User: A phenylalanine in a loop near the C-terminus of my target, a DUF739 family protein, lies against two helices of a 90-residue minibinder. How does the interface fit around it?

The target sequence is: MGFDYAKLKGRITEIYGSQSEFAKAMELSERSISLKLNGRVPFSQPEISRALALLNLDVTQASDYFFALKVQ

The starting binder is: SLIDAAKMLLAIAKEFAKKVPELENDEEVIKWEKELKRLIKELKKVLEESEEETEEIKKKLLKLIEKIKKVIVKLLQKFIEQKAKRAANQ

A model of the two together, with the target as the first chain:
Amino acid sequence: MGFDYAKLKGRITEIYGSQSEFAKAMELSERSISLKLNGRVPFSQPEISRALALLNLDVTQASDYFFALKVQ
Amino acid sequence: SLIDAAKMLLAIAKEFAKKVPELENDEEVIKWEKELKRLIKELKKVLEESEEETEEIKKKLLKLIEKIKKVIVKLLQKFIEQKAKRAANQ
């Protein structure tokens, strides 16, 4: 598992209430969102851009949400 | 693991290093794409030369990861700006 998506998952819950609702807004399947949030498949450039807009995040926050490292 | 994070970031960085037609003549984008390609080569070399996460390898990886993340954010900002410009012109 590479990135720590805890902050992203929390923001998704805050704005959309569930990963299912976020998946709808992203125009992705629930499985695709699950695979990405579990670190099995990376987010693409267009997907990061769309997610930032949907979650009302600035591009300067992208690293904290999408490229956060796990603490060992 | 940090190696796992570096491998995932490498895959993302390669995607960001690809030319985007609408930005191919933007001097800042060209600059950041060249820097990202240089950092990708460095990260690949560190990953190929290491089989375990020694403290020396962890330090090299953390430093490269931070540099790559900064360049990716610069490119992401340009992509978002270009997408907004295209939408406004419709």

Model: That is target F67, touched by binder I12 from helix 1 and by K69 and I72 from helix 3. Binder K69 also hydrogen-bonds to its backbone and to target S63. Along helix 1, binder M8 and L9 meet target F3, and binder F16 meets target Q45. On helix 3, binder L76 rests against target I48, S49 and V59.

All structures and binding changes here come from computational prediction, with nothing measured at the bench. Each mutant is built from the best binder so far, the reference, and compared with it.

User: What does Q82R do?

Model: Predicted binding is essentially unchanged. Neither glutamine nor the positively charged arginine keeps hold of the target from this helix 3 position, and the starting design remains the reference.

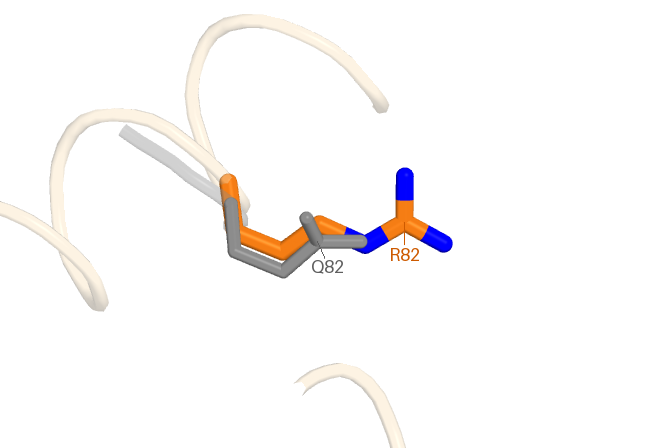
Q82R is shown with the old side chain gray and the new one orange; target residues, blue in close-ups, are too distant to appear. Throughout, dashed lines are the polar contacts of just the one model drawn; the text goes by what most predictions agree on, which may be fewer bonds.

User: What about S1A+I12T?

Model: The mutant ranks about level and is not kept. Binder residue 1 only grazes the target in either form. At position 12, isoleucine touches target F3, P42 and F67, while the smaller threonine retains only F67. Binder A5 loses target G2, but binder V20 gains target P46 and binder L75 makes a backbone hydrogen bond to target Q45, so gains may offset losses.

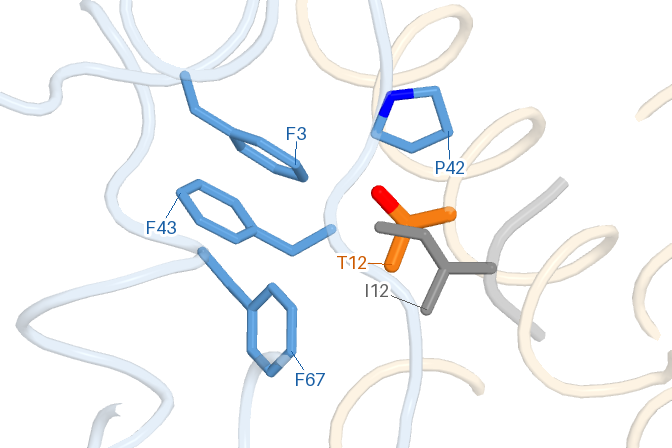
I12T is shown with target F3, P42, F43 and F67.

User: And K83E?

Model: Computed binding holds steady, and so does the reference. This reverses a charge on helix 3, where neither side chain has a lasting contact with the target.

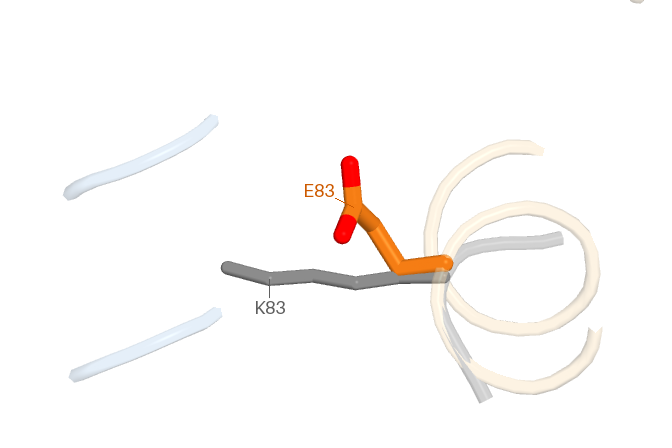
K83E is shown with no target residue near enough to draw.

User: How does L9F fare?

Model: It is predicted to impair binding. Leucine on helix 1 lies against target F3, and phenylalanine reaches both target F3 and F67. The added contact does not explain the decline, though the rigid ring may fit less comfortably beside those aromatics.

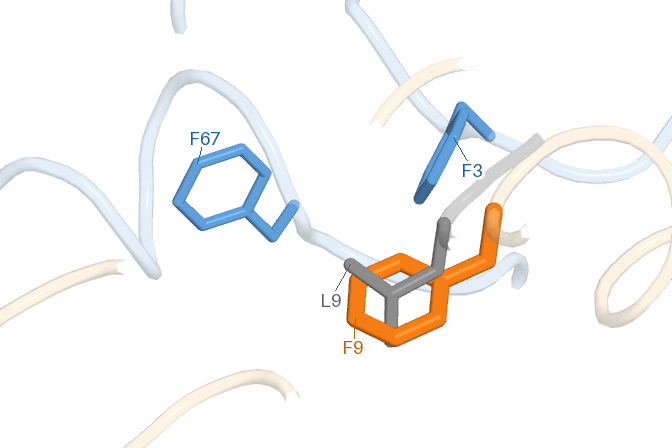
L9F is shown beside target F3 and F67.

User: What happens with A5T+L76Y?

Model: Computed binding goes down sharply. In the reference, binder A5 touches target G2, and binder L76 meets target I48, S49 and V59. The mutant cannot be placed reliably on the target, so its contacts are unknown. Both mutations add bulk and a hydroxyl at the interface, and this pair cannot separate their effects.

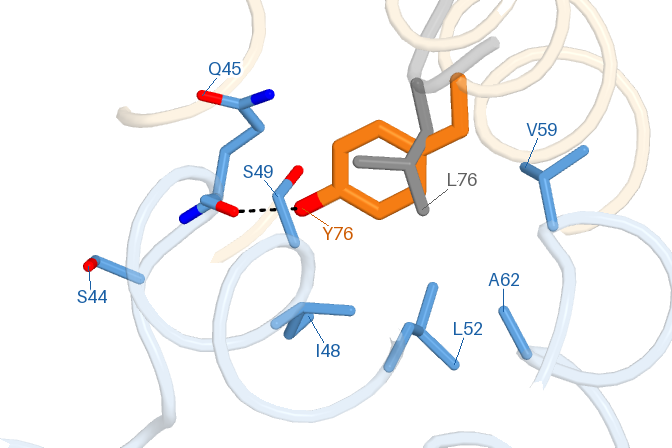
L76Y is shown among target residues including Q45, I48, S49 and V59.

User: What is the effect of V73F?

Model: The predicted effect is strongly negative. Valine on helix 3 only brushes target V59, and with phenylalanine no trustworthy bound arrangement emerges. The position may lack room for a ring, since a light contact need not mean an empty pocket.

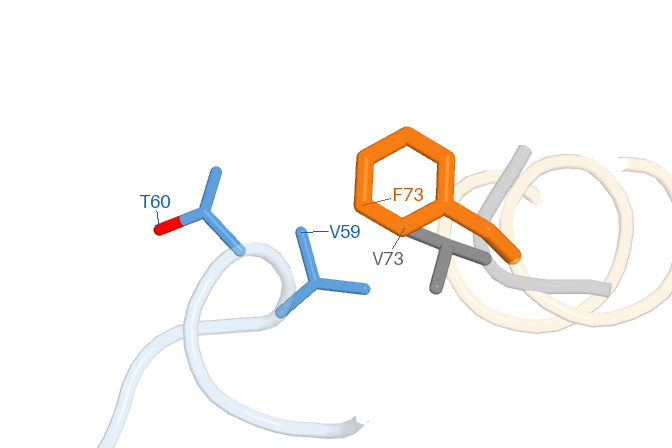
V73F is shown with target V59 and T60.

User: How about F16Y+L62F?

Model: No real change in affinity is expected, and neither mutation is kept. Tyrosine meets target Q45 as phenylalanine does. On helix 3, binder F62 settles against target L69, which leucine only skims, while binder L76 loses target I48.

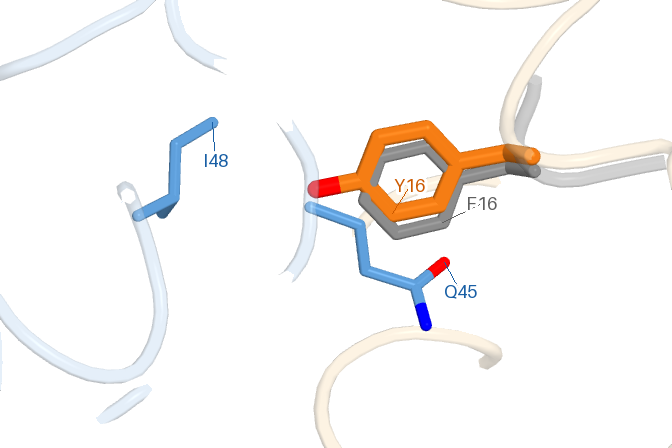
F16Y is shown with target Q45 and I48.

User: What does A11E do?

Model: It is predicted to improve binding, and this mutant becomes the reference. Neither alanine nor glutamate at this helix 1 position consistently touches the target. However, binder M8 gains target P42 and binder E15 gains target Q45, which suggests an indirect benefit through the seating of the helix.

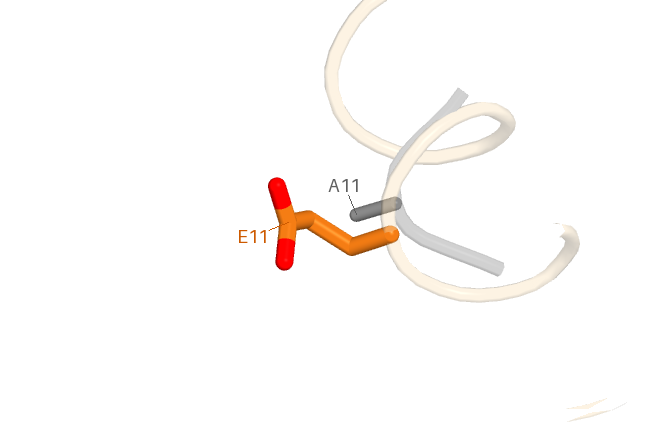
A11E is shown without target residues, none being close enough.

User: And M8E?

Model: This mutant ranks lower. Methionine on helix 1 lies across target F3, G39 and P42. Glutamate instead touches target F3 and Y5, hydrogen-bonding to Y5 and the F3 backbone. Elsewhere, binder E15 loses target S44 and Q45, while binder E11 and F16 gain target P42 and I48, respectively. The new hydrogen bonds may not repay the cost of replacing nonpolar packing with a partly buried charge.

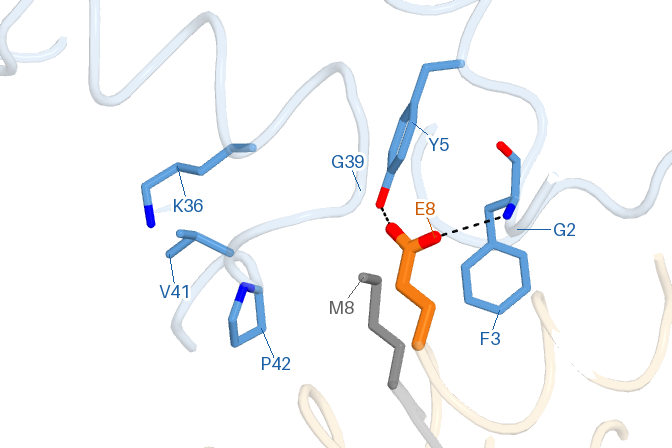
M8E is shown with target residues including F3, Y5, G39 and P42.

User: What about I12F?

Model: It is expected to reduce affinity. The ring keeps target F67 and reaches target I48, but gives up target F3 and P42. Binder A5 also loses target G2 and F3, and binder S1 loses its backbone hydrogen bond with target M1. The extra bulk may lift the start of helix 1 away.

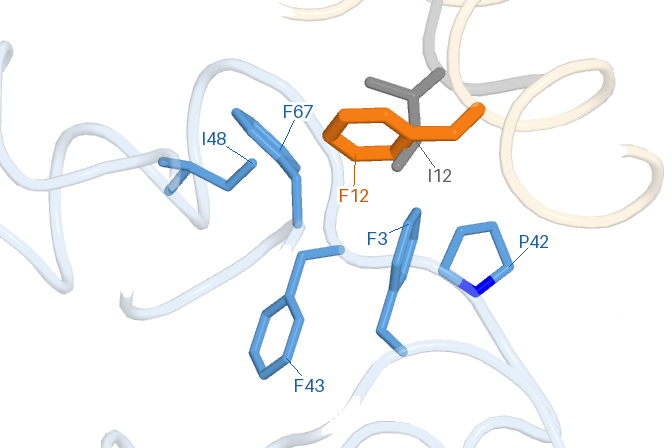
I12F is shown amid target F3, P42, F43, I48 and F67.

User: How does F16M fare?

Model: Computed binding goes up, so F16M joins A11E in the reference. Both side chains rest on target Q45, leaving the gain unexplained by contacts alone. Flexible methionine may follow that surface better than the rings of phenylalanine or tyrosine.

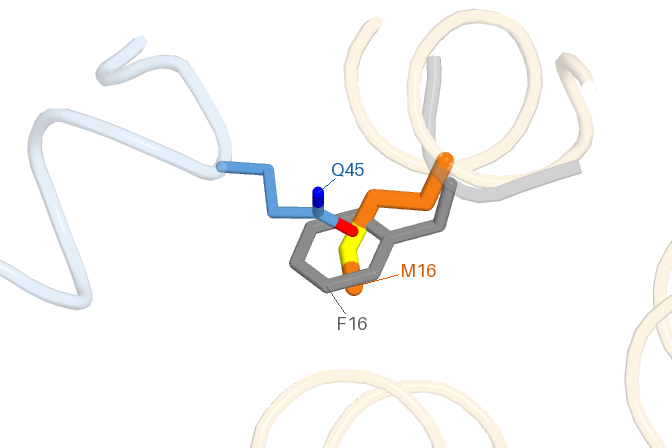
F16M is shown next to target Q45.

User: What happens with V20H+L76Y?

Model: The mutant ranks far lower, with no dependable placement on the target. In the reference, binder loop residue V20 has no persistent target contact, while binder L76 touches target I48 and V59. Both mutants containing L76Y drop steeply, suggesting that tyrosine is too large or polar for this patch, although it is never tested alone.

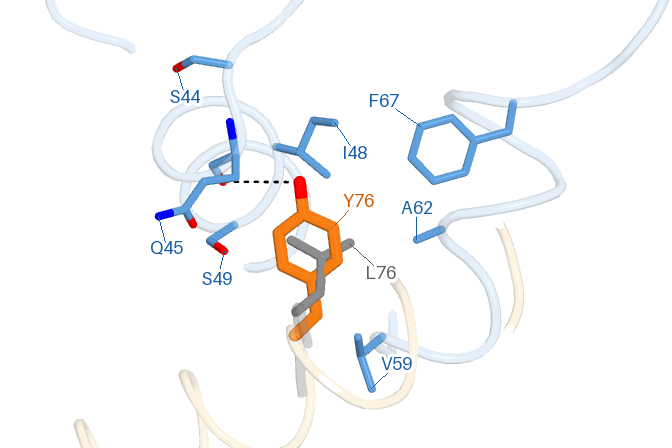
L76Y is shown with target residues including I48, S49, V59 and F67.

User: What does M8E do now that binder M16 is present?

Model: The predicted effect is again negative. Glutamate touches target F3 and hydrogen-bonds to target Y5, but loses methionine's contacts with target G39 and P42. Binder I65 also parts from target L69.

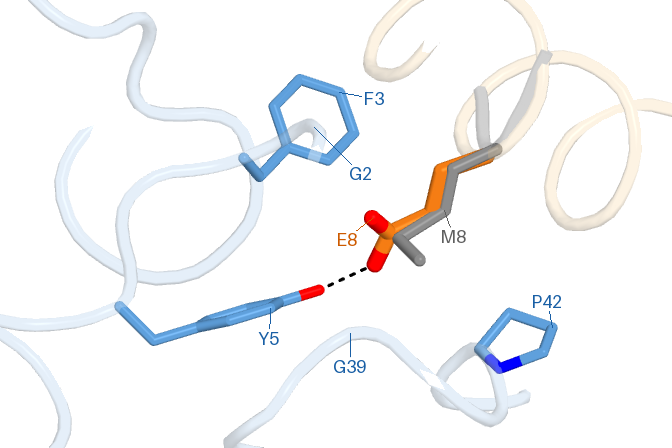
M8E is shown with target G2, F3, Y5, G39 and P42.

User: And M8Q?

Model: It too is predicted to impair binding. Glutamine keeps target F3 and hydrogen-bonds to the backbone of target G39, but loses target P42, and binder I65 again loses target L69. Since glutamine is neutral, charge cannot be the whole problem. The position seems to prefer a nonpolar side chain that spans target F3 and P42.

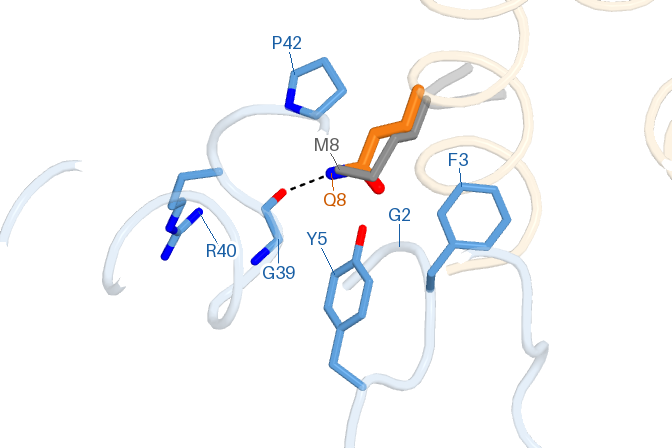
M8Q is shown with target residues including F3, G39, R40 and P42.

User: How about M8E+I57Q?

Model: Computed binding goes down. Binder E8 again trades target G39 and P42 for hydrogen bonds to target Y5 and the F3 backbone. Binder position 57, on helix 3, has no regular target partner in either form, so M8E, unfavorable by itself, is the likelier cause.

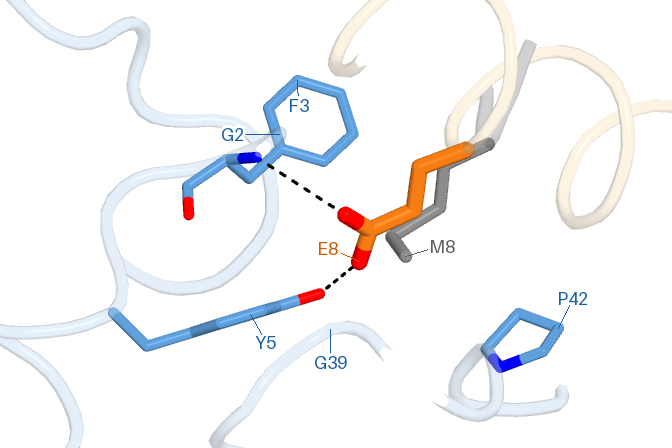
M8E is shown near target G2, F3, Y5, G39 and P42.

User: What is the effect of W32F?

Model: The predicted effect is neutral, and the reference stands. Neither aromatic side chain engages the target steadily from helix 2. Binder I65 loses target L69 here too, suggesting that this contact matters little.

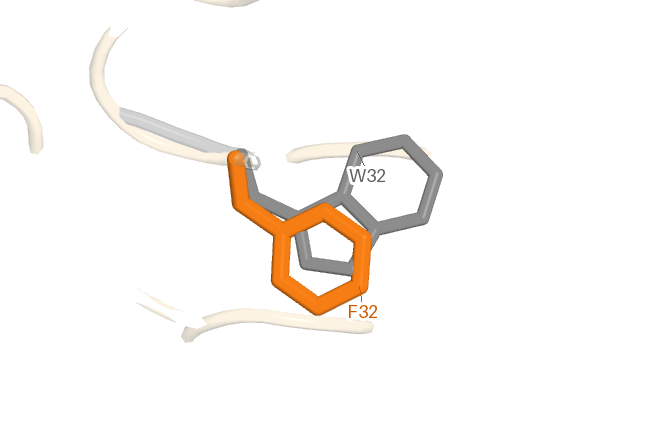
W32F is shown with no target residue in drawing range.

User: What does E15P+I57F do?

Model: The pair is expected to enhance affinity, and both mutations enter the reference. In this comparison, neither binder position holds a stable target contact before or after, and binder I65 loses target L69, so contacts do not account for the gain. Proline could bend helix 1 and phenylalanine could alter packing around helix 3, but neither can be credited separately.

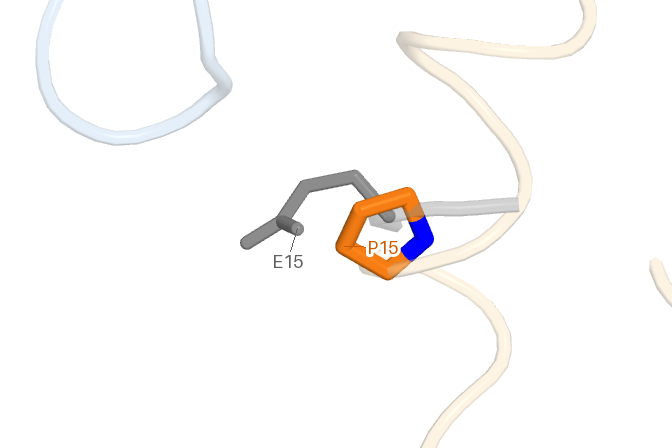
E15P is shown with no target residue close enough to include.

User: What about M8E+M16F?

Model: This mutant ranks lower. Binder E8 hydrogen-bonds to target Y5 and the F3 backbone while losing target G39 and P42, and the restored binder F16 still meets target Q45. Binder I12 gains target F3 and binder F79 gains target P46 and S49, but binder L76 loses target Q45. Each mutation brings in a residue disfavored in an earlier single comparison, so both may contribute.

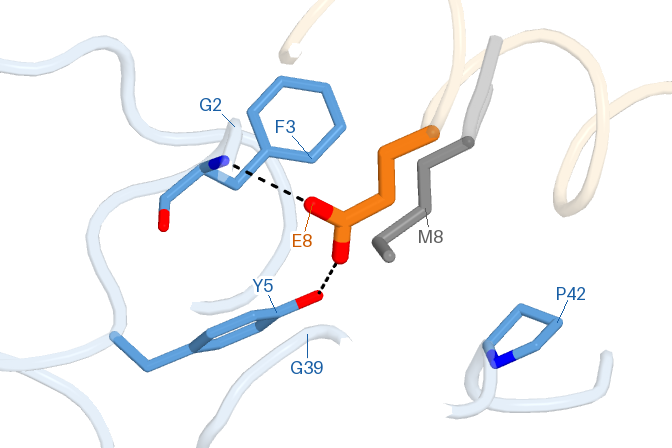
M8E is shown alongside target G2, F3, Y5, G39 and P42.

User: And A17L?

Model: Computed binding stays about the same, so the mutation is not kept. Neither alanine nor leucine maintains a target contact from this helix 1 position. Binder E11 picks up target P42 without evident benefit.

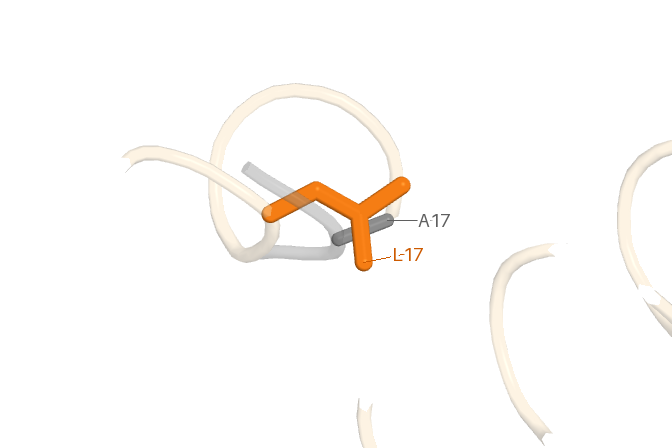
A17L is shown with no target residue near enough to appear.

User: Which design is best overall?

Model: The one carrying A11E+E15P+F16M+I57F, which ranks far higher than the start and has a confidently predicted interface. Of its mutated residues, only M16 steadily touches the target.

Its sequence is: SLIDAAKMLLEIAKPMAKKVPELENDEEVIKWEKELKRLIKELKKVLEESEEETEEFKKKLLKLIEKIKKVIVKLLQKFIEQKAKRAANQ

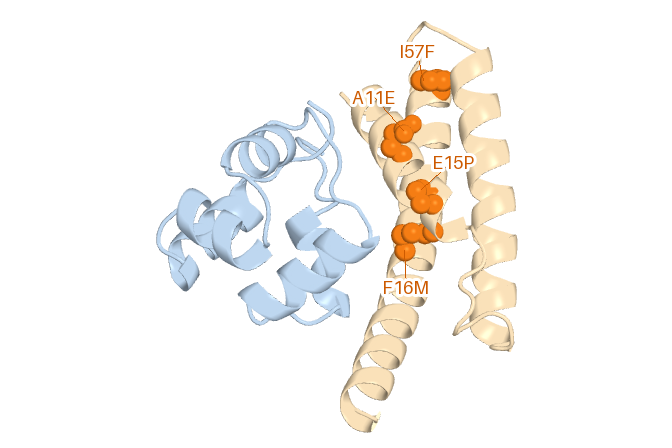
The final complex is shown with the target pale blue, the binder pale orange and side chains that differ from the start as orange spheres.

User: What does this target want from a binder?

Model: The predictions favor a largely nonpolar face built from helices 1 and 3. On helix 1, that means small A5 against target G2 and F3, methionine at position 8 across target F3, G39 and P42, and aliphatic L9 and I12 around target F67. Against target Q45, methionine is preferred to a ring at binder position 16.

On helix 3, binder I72 covers target F67 and binder L76 meets target Q45, I48 and V59, with binder Q77, F79 and I80 alongside. Hydrogen bonds link binder K69 to target S63 and the F67 backbone, and binder S1 and D4 to the backbone of target M1, though their importance is not isolated.

The predictions argue against glutamate or glutamine at binder position 8, even with new hydrogen bonds, against phenylalanine at 9, 12 or 73, and probably against tyrosine at 76. They favor keeping that close-fitting core while varying positions outside direct contact, where many changes are neutral but A11E and the E15P+I57F pair are predicted to improve binding.